Substitutions in a minibinder against a peptidase M23 domain

The target is a peptidase M23 domain-containing protein from Actinomycetes.

Target sequence: MAFDLDLSNPYPSGADGHFYGGPGQGGHVGDNWTISHGMDLGAPVGTPVRAAFTGKVTNIFTPAAPSGGIYGDQISIRQNPDSAGGVGAFYTHLRSNVTVGSFVSRGEIIGEIVEFGDIPTHLHLALGERRNNVYAGVNLYDHFMATANTDTVLMVRFFQDGSAPQLA

Starting minibinder sequence: MSYALDELEKELVRRMDEIYEKYKDAGNNIILEHIGGLPDELDMDSDSFQKVAIAFLKEKGII

Predicted complex (target, then binder):
């Protein structure tokens, strides 16, 4: 069944105006939607990242890497983890300030951008739509680029039938 | 229930091995990014994922 979801930009302020690739671009390839459907949204170290939608924090993966690489937290948020449908999100390159099992409201700060190697600092955000218990990646990159540094809320309709979501 | 969890853990290890073999010459950061996405793909709870993933990464010397 189709549903609507309000999406806020993770940067209502503090984005630096650089965007380093969306779904299928650069390193955003492969079978895993959390990688292949990434949207790389530039911002300086310390910039707060806000949840794009209201949901439950279902995973935070923070591997310690004393050599061979510093790796930011990876945060998974699911709109409705007990439902057959819904939207999931994967955020990385930030230090999380939330806990697994907690709920976050759309627009709530969930972490801050950290330095990640020699590459320009950015948020990696991927969105997926759950259909038949499987997430498929969603591409809203043009909209997320256009709404950075604004309070614009995207009202998006998800049809749950494989067709692309639409702004309402 | 523990049987279903045991099968999820086996599949997680298989997927992590696959990622490790595919990306071991590309760098640990690449491996970590792909592994971090697996709970969403496997619909796996965080505690179960963390236990198995951390043990795997330590065994491979990644962390």
């Amino acid at each position: 069944m189709a549903f609507d979801l309000d999406l806020s930009n993770p940067y209502p302020s503090g984005a630096d105006g650089h965007f380093y690739g969306g779904p299928g671009q650069g390193g955003h390839v492969g079978d895993n939607w959390t990688i292949s459907h990434g949207m790389d949204l530039g911002a300086p170290v310390g910039t707060p990242v806000r949840a794009a939608f209201t949901g439950k924090v279902t995973n935070i993966f923070t591997p310690a890497a004393p050599s061979g690489g510093i790796y930011g937290d990876q945060i998974s948020i699911r709109q409705n983890p007990d439902s057959a449908g819904g939207v999931g999100a994967f955020y990385t390159h930030l230090r999380s300030n939330v806990t697994v099992g907690s709920f976050v409201s759309r627009g709530e700060i969930i972490g801050e951008i950290v330095e990640f190697g020699d590459i320009p600092t950015h948020l990696h955000l991927a969105l997926g739509e759950r259909r038949n218990n499987v997430y498929a990646g969603v591409n809203l990159y043009d909209h997320f680029m256009a709404t950075a540094n604004t309070d614009t809320v995207l009202m998006v309709r998800f049809f749950q039938d494989g067709s692309a979501p639409q702004l309402a | 229930m523990s049987y279903a969890l045991d099968e999820l853990e086996k599949e997680l290890v298989r997927r992590m091995d696959e990622i490790y073999e595919k990306y071991k010459d590309a760098g640990n950061n690449i491996i970590l990014e792909h592994i971090g996405g697996l709970p969403d793909e496997l619909d796996m709870d965080s505690d179960s994922f963390q236990k198995v993933a951390i043990a795997f990464l330590k065994e491979k010397g990644i962390i």

All structures and effects on binding described here are computed by a model, not measured in a laboratory.

The first mutant has proline in place of the binder's Glu33, a second-helix residue that only grazes the target's Ile35, Gln74, Phe90, His93 and Phe116. The substitution is predicted to be tolerated, with no real gain, so the starting design stays. Proline lightly touches the target's Thr34, Ile35, Gln74 and Phe90, apparently trading one loose fit for another.

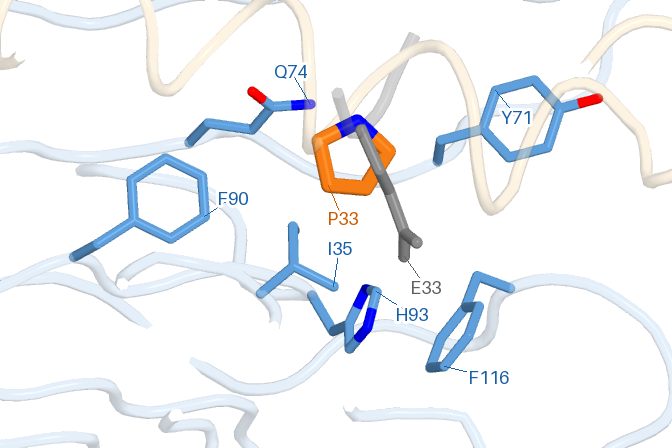
Proline in place of Glu33 near the target's Ile35, Gln74 and His93, with the old side chain gray, the new one orange and target residues blue. The close-ups each come from a single predicted structure, whose polar contacts are dashed; the text goes by what most predictions agree on, which may be fewer bonds.

The next mutant combines arginine in place of Asn28, isoleucine in place of Pro39 and tyrosine in place of Leu57. Asn28 has no lasting target contact, Pro39 rests on the target's Asn59, and Leu57 on its Phe61. The set is computed to be strongly unfavorable. No reliable binding arrangement emerges, and the loss cannot be assigned to any one substitution.

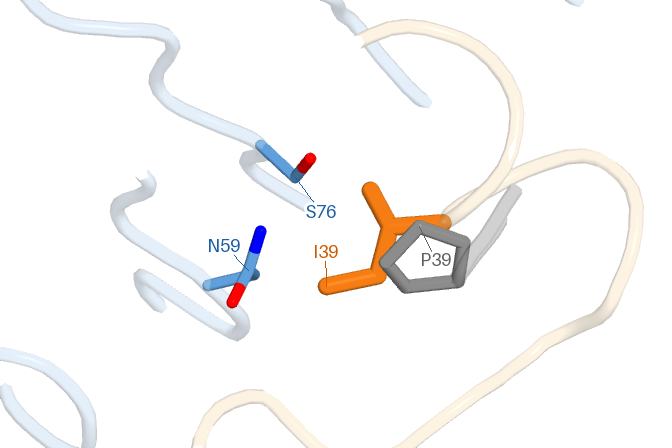
Isoleucine in place of Pro39, with the target's Asn59 and Ser76.

Lysine in place of Leu57 alters a third-helix residue lying against the target's Phe61. It is predicted to destabilize the complex. The model cannot place this binder with confidence; a charged side chain may be a poor cover for the aromatic ring.

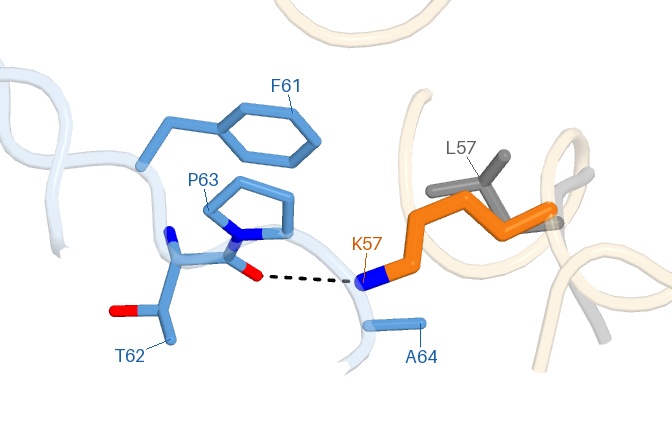
Lysine in place of Leu57, with the target's Phe61 and Pro63.

One helical turn away, lysine is put in place of Ala53, which also meets the target's Phe61. The predicted effect is severely damaging. Again the arrangement is uncertain, plausibly because a long, charged side chain cannot fit where a methyl group sits.

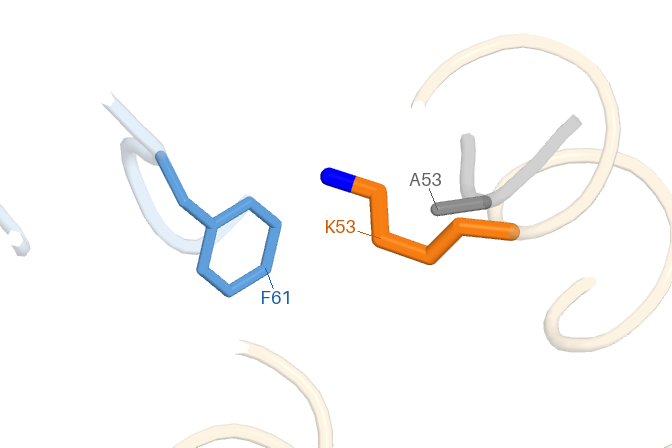
Lysine in place of Ala53, with the target's Phe61.

Another mutant has glutamine in place of Leu32, alanine in place of Pro39 and asparagine in place of Gln50. Leu32 packs against the target's Pro63 and makes a backbone hydrogen bond to its Gln74. Pro39 touches the target's Asn59, while Gln50 hydrogen-bonds to Asn59 and the Ile60 backbone and leans on Phe61. The combination is computed to be favorable and becomes the best design so far. Gln32 lies on Pro63 and Ala64 and bonds to the Ala64 backbone, Ala39 still touches Asn59, and Asn50 keeps the hydrogen bonds without the Phe61 contact. The binder's Asp40 loses a salt bridge to the target's Arg78. The new bond to Ala64 may help, but no substitution is isolated here.

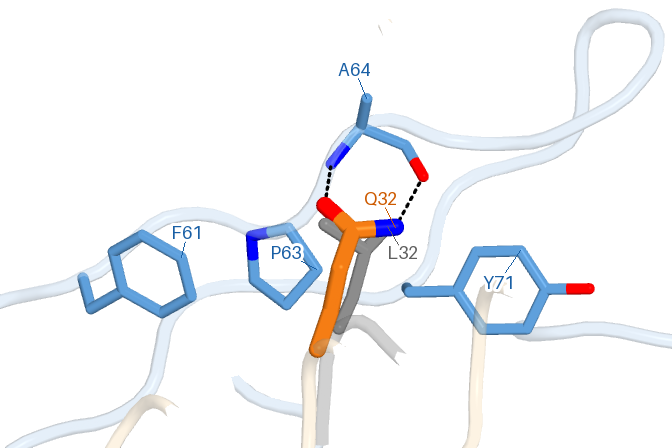
Glutamine in place of Leu32, with the target's Pro63 and Ala64.

Phenylalanine in place of Asn50 replaces the amide that bonds to the target's Asn59 and Ile60 backbone. This is predicted to destabilize the complex greatly. No dependable placement is found, probably because the bulky ring cannot supply the hydrogen bonds this strand accepts and offers.

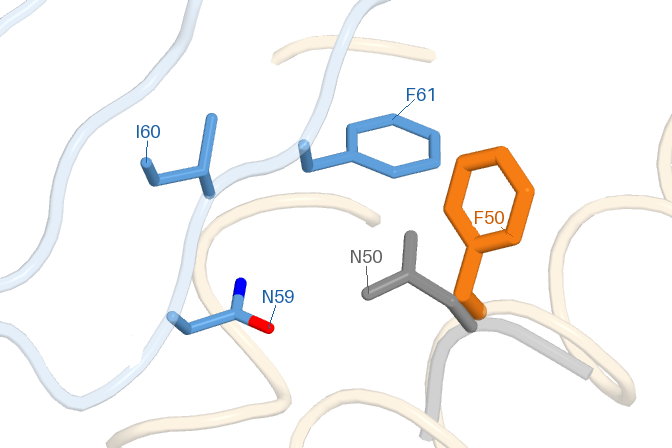
Phenylalanine in place of Asn50, with the target's Asn59, Ile60 and Phe61.

Ser46, in the binder's third helix, hydrogen-bonds to the target's Asn59 and packs against it and Val100. Tyrosine in its place is computed to be highly unfavorable. The ring touches the same residues but loses the hydrogen bond, while the binder's Asn50 releases the Ile60 backbone and its Ile35 leaves Phe61. The added bulk seems to pry neighboring contacts apart.

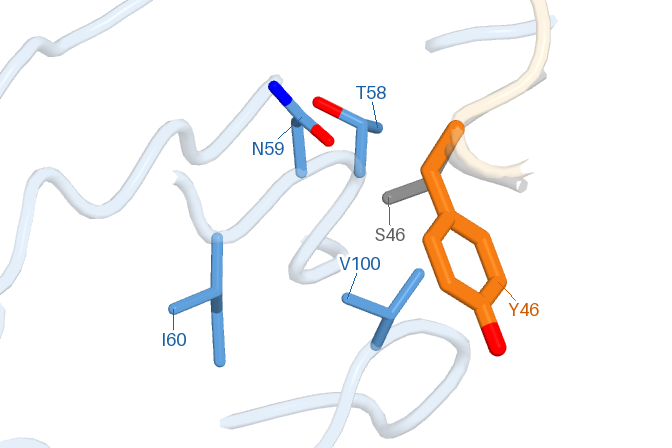
Tyrosine in place of Ser46, with the target's Asn59 and Val100.

Lysine in place of Asn29 changes a second-helix residue that now packs against and hydrogen-bonds to the target's Tyr71. The substitution is predicted to be advantageous and is carried forward. Lysine keeps the packing without the hydrogen bond, and the binder's His34 loses a backbone bond to the target's Asn32. A long aliphatic stem may suit the ring, but the contacts do not explain the gain.

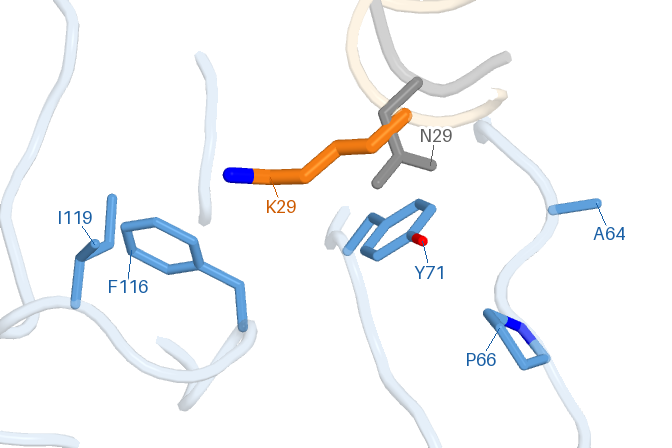
Lysine in place of Asn29, with the target's Tyr71 and Phe116.

The next mutant has serine in place of Glu33, which brushes the target's Ile35, Gln74 and His93. The computed effect is unfavorable. Serine grazes Ile35, Gln74 and Phe90, and the binder's His34 regains its backbone bond. Since proline is tolerated here, lost charge alone is an unlikely cause, and the reason remains unclear.

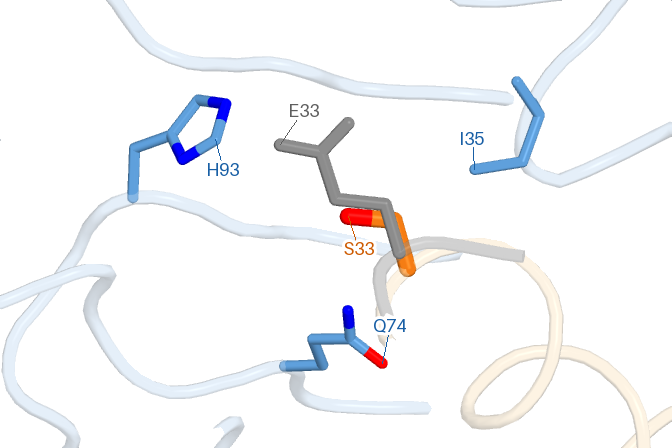
Serine in place of Glu33, with the target's Ile35, Gln74 and His93.

Isoleucine in place of Gln32 exchanges the residue that covers the target's Pro63 and Ala64 and bonds to the Ala64 backbone. It is predicted to be damaging. Isoleucine packs against Pro63 and Tyr71 and makes a backbone bond to Gln74, but these apparently do not make up for leaving Ala64.

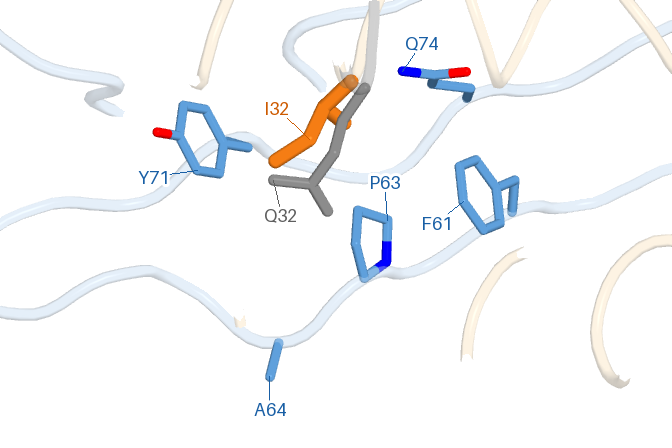
Isoleucine in place of Gln32, with the target's Pro63, Ala64 and Tyr71.

Glutamate in place of Gln32 keeps the shape of the side chain at the target's Pro63 and Ala64 while adding a charge. Marked destabilization of the complex is predicted. Glutamate touches Pro63 and bonds to Gln74 through its backbone, but loses Ala64. Unlike an amide, a carboxylate cannot donate a hydrogen bond to a backbone carbonyl and is costly to shield from water, which may explain the large penalty.

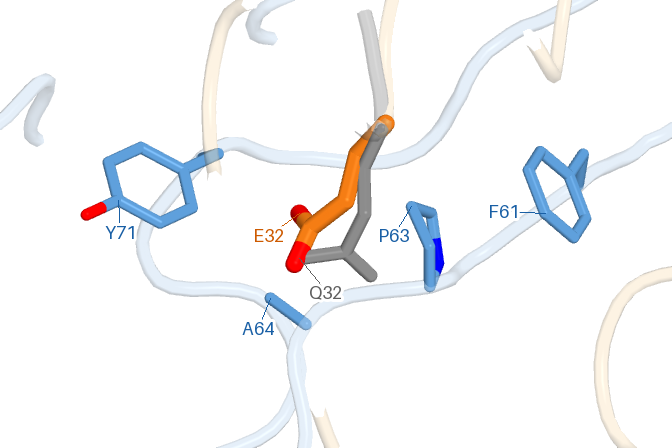
Glutamate in place of Gln32, with the target's Pro63 and Ala64.

A further mutant has asparagine in place of Tyr23, glutamine in place of Glu33 and threonine in place of Ala53. Tyr23, in the first helix, has no persistent target contact; Glu33 skims the target's Ile35, Gln74 and His93, and Ala53 now only skims its Phe61. Together they are computed to be unfavorable. Asn23 also lacks steady contact, Gln33 grazes Ile35 and Gln74, and Thr53 packs against Phe61. These contacts reveal no clear cause.

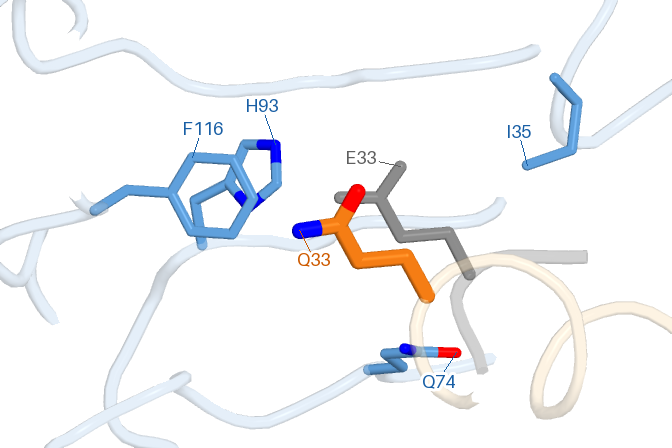
Glutamine in place of Glu33, with the target's Ile35, Gln74 and His93.

Asp43, in a binder loop, forms salt bridges with the target's Arg78 and Arg130. Glutamate in its place is predicted to destabilize the complex. The bridges persist and packing against Arg78 is added, so the contact pattern does not account for the loss; the longer side chain may fit the spacing less comfortably.

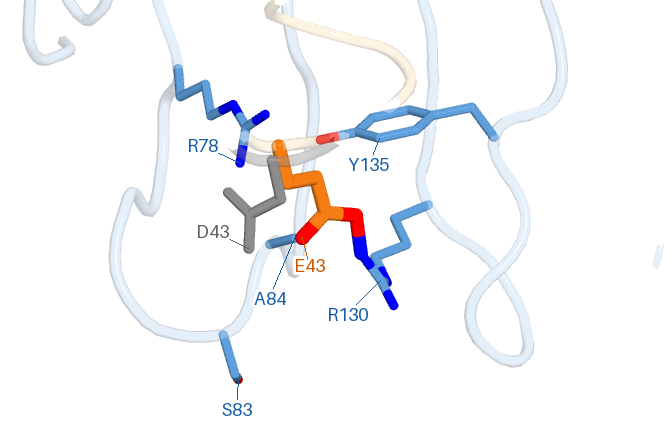
Glutamate in place of Asp43, with the target's Arg78 and Arg130.

Tyrosine in place of Leu38, threonine in place of Asp40 and tyrosine in place of Asp43 come together. Leu38 just reaches the target's Asn32, Asp40 packs against its Trp33 and bonds to its Ser76, and Asp43 pairs with its arginines. This mutant is predicted to be very damaging. Its placement is unreliable; removing acids beside a basic patch is a plausible cause, though the effects cannot be separated.

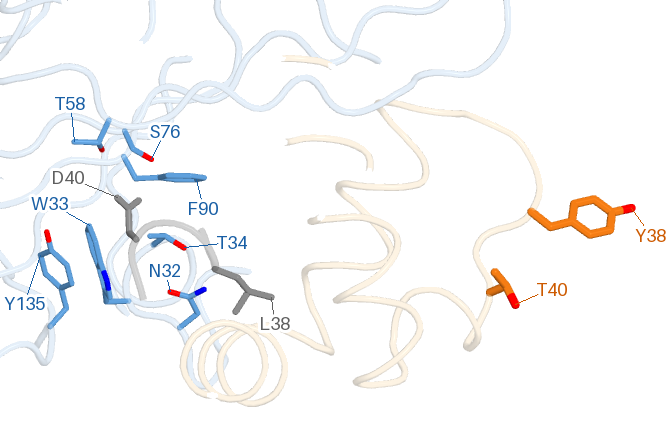
Tyrosine in place of Leu38 and threonine in place of Asp40, laid onto the earlier design's pose, with the target's Asn32, Trp33 and Ser76.

Phenylalanine in place of Gln32 brings a ring to where the amide meets the target's Pro63 and Ala64. The result is computed to be unfavorable. Like isoleucine, it packs against Pro63 and Tyr71 and makes a backbone bond to Gln74. Every replacement for glutamine loses the Ala64 hydrogen bond, suggesting that it matters more than added nonpolar surface.

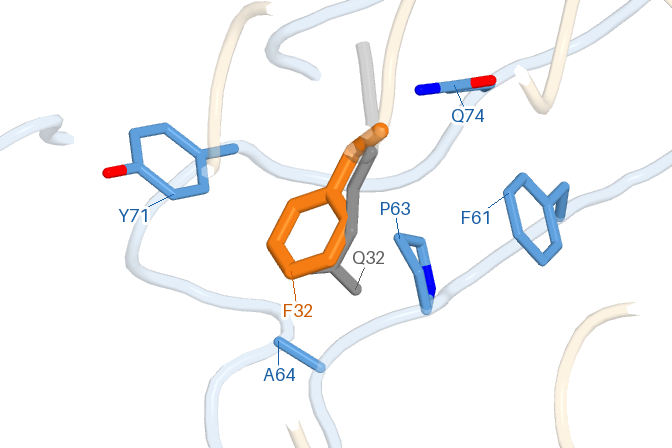
Phenylalanine in place of Gln32, with the target's Pro63, Ala64 and Tyr71.

The binder's Ile35, in the second helix, packs against the target's Phe61. Phenylalanine in its place is predicted to stabilize the complex, giving a new best design so far. Ring now meets ring, and the binder gains backbone bonds from Gln32 to the target's Gln74 and from Gly36 to its Asn59. Asp40 shifts from the target's Trp33 and Ser76 to its Arg78, and Leu57 leaves Phe61. The aromatic pairing may seat the helix better against the target's strands.

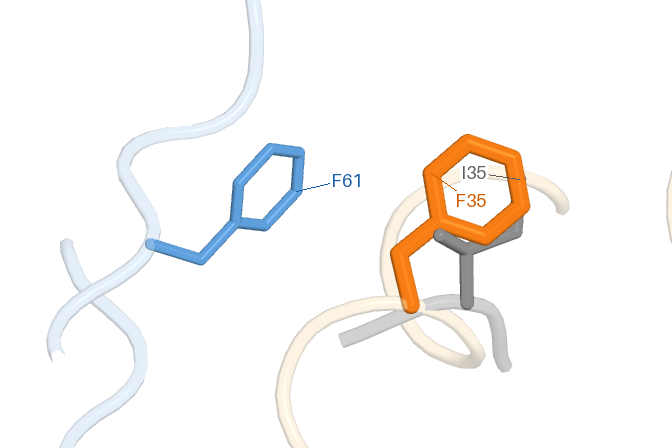
Phenylalanine in place of Ile35, with the target's Phe61.

Serine in place of Asp43 removes the carboxylate paired with the target's Arg78 and Arg130. The change is computed to be strongly unfavorable. Serine offers only a hydrogen bond to Arg130, and the binder's Gly36 and Phe49 lose their hold on the target's Asn59. The salt bridges probably anchor the surrounding interface.

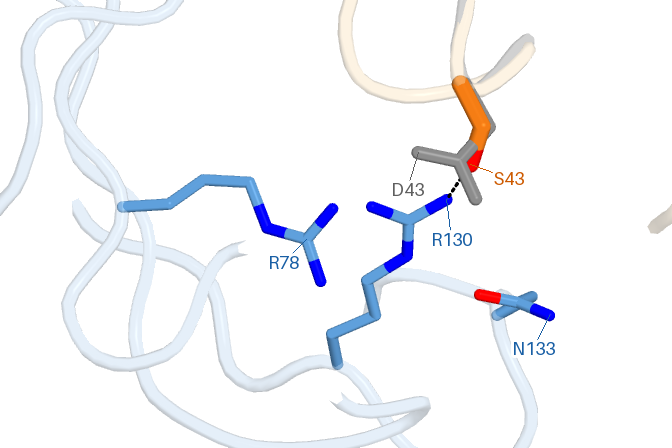
Serine in place of Asp43, with the target's Arg78 and Arg130.

The best design overall carries Lys29, Gln32, Phe35, Ala39 and Asn50. It is predicted to bind far better than the starting design, with a confidently modelled interface.

Final minibinder sequence: MSYALDELEKELVRRMDEIYEKYKDAGNKIIQEHFGGLADELDMDSDSFNKVAIAFLKEKGII

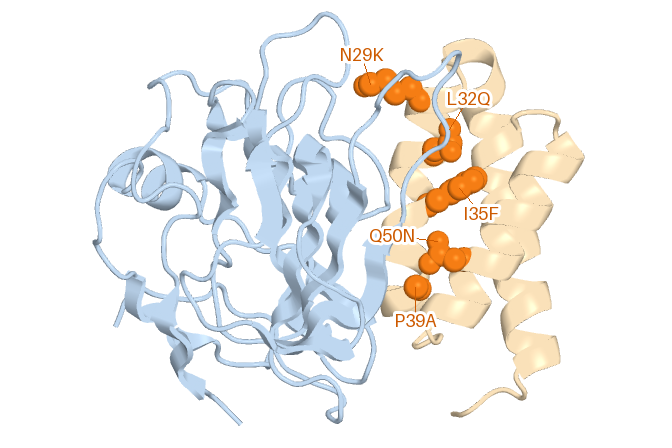
The final complex, with the target pale blue, the binder pale orange and the side chains that differ from the start as orange spheres.

The predictions favor a binder that covers the target's Phe61 with nonpolar groups: an aromatic ring at binder position 35, supported by Phe49 and a small Ala53. Along the target's Asn59 and Ile60 they favor compact hydrogen-bonding side chains, serine at binder position 46 and asparagine at 50, with Gly36 and Ala39 close by. The target's Arg78 and Arg130 are best met by aspartate at binder position 43, with Asp40 also pairing with Arg78. Glutamine at binder position 32 suits the target's Ala64 backbone, and lysine at 29 lies against its Tyr71 and Phe116. In the binder, the predictions argue against lysine at 53 or 57, large rings at 46 or 50, an acid or a nonpolar group at 32, serine at 33, and a longer or uncharged side chain at 43.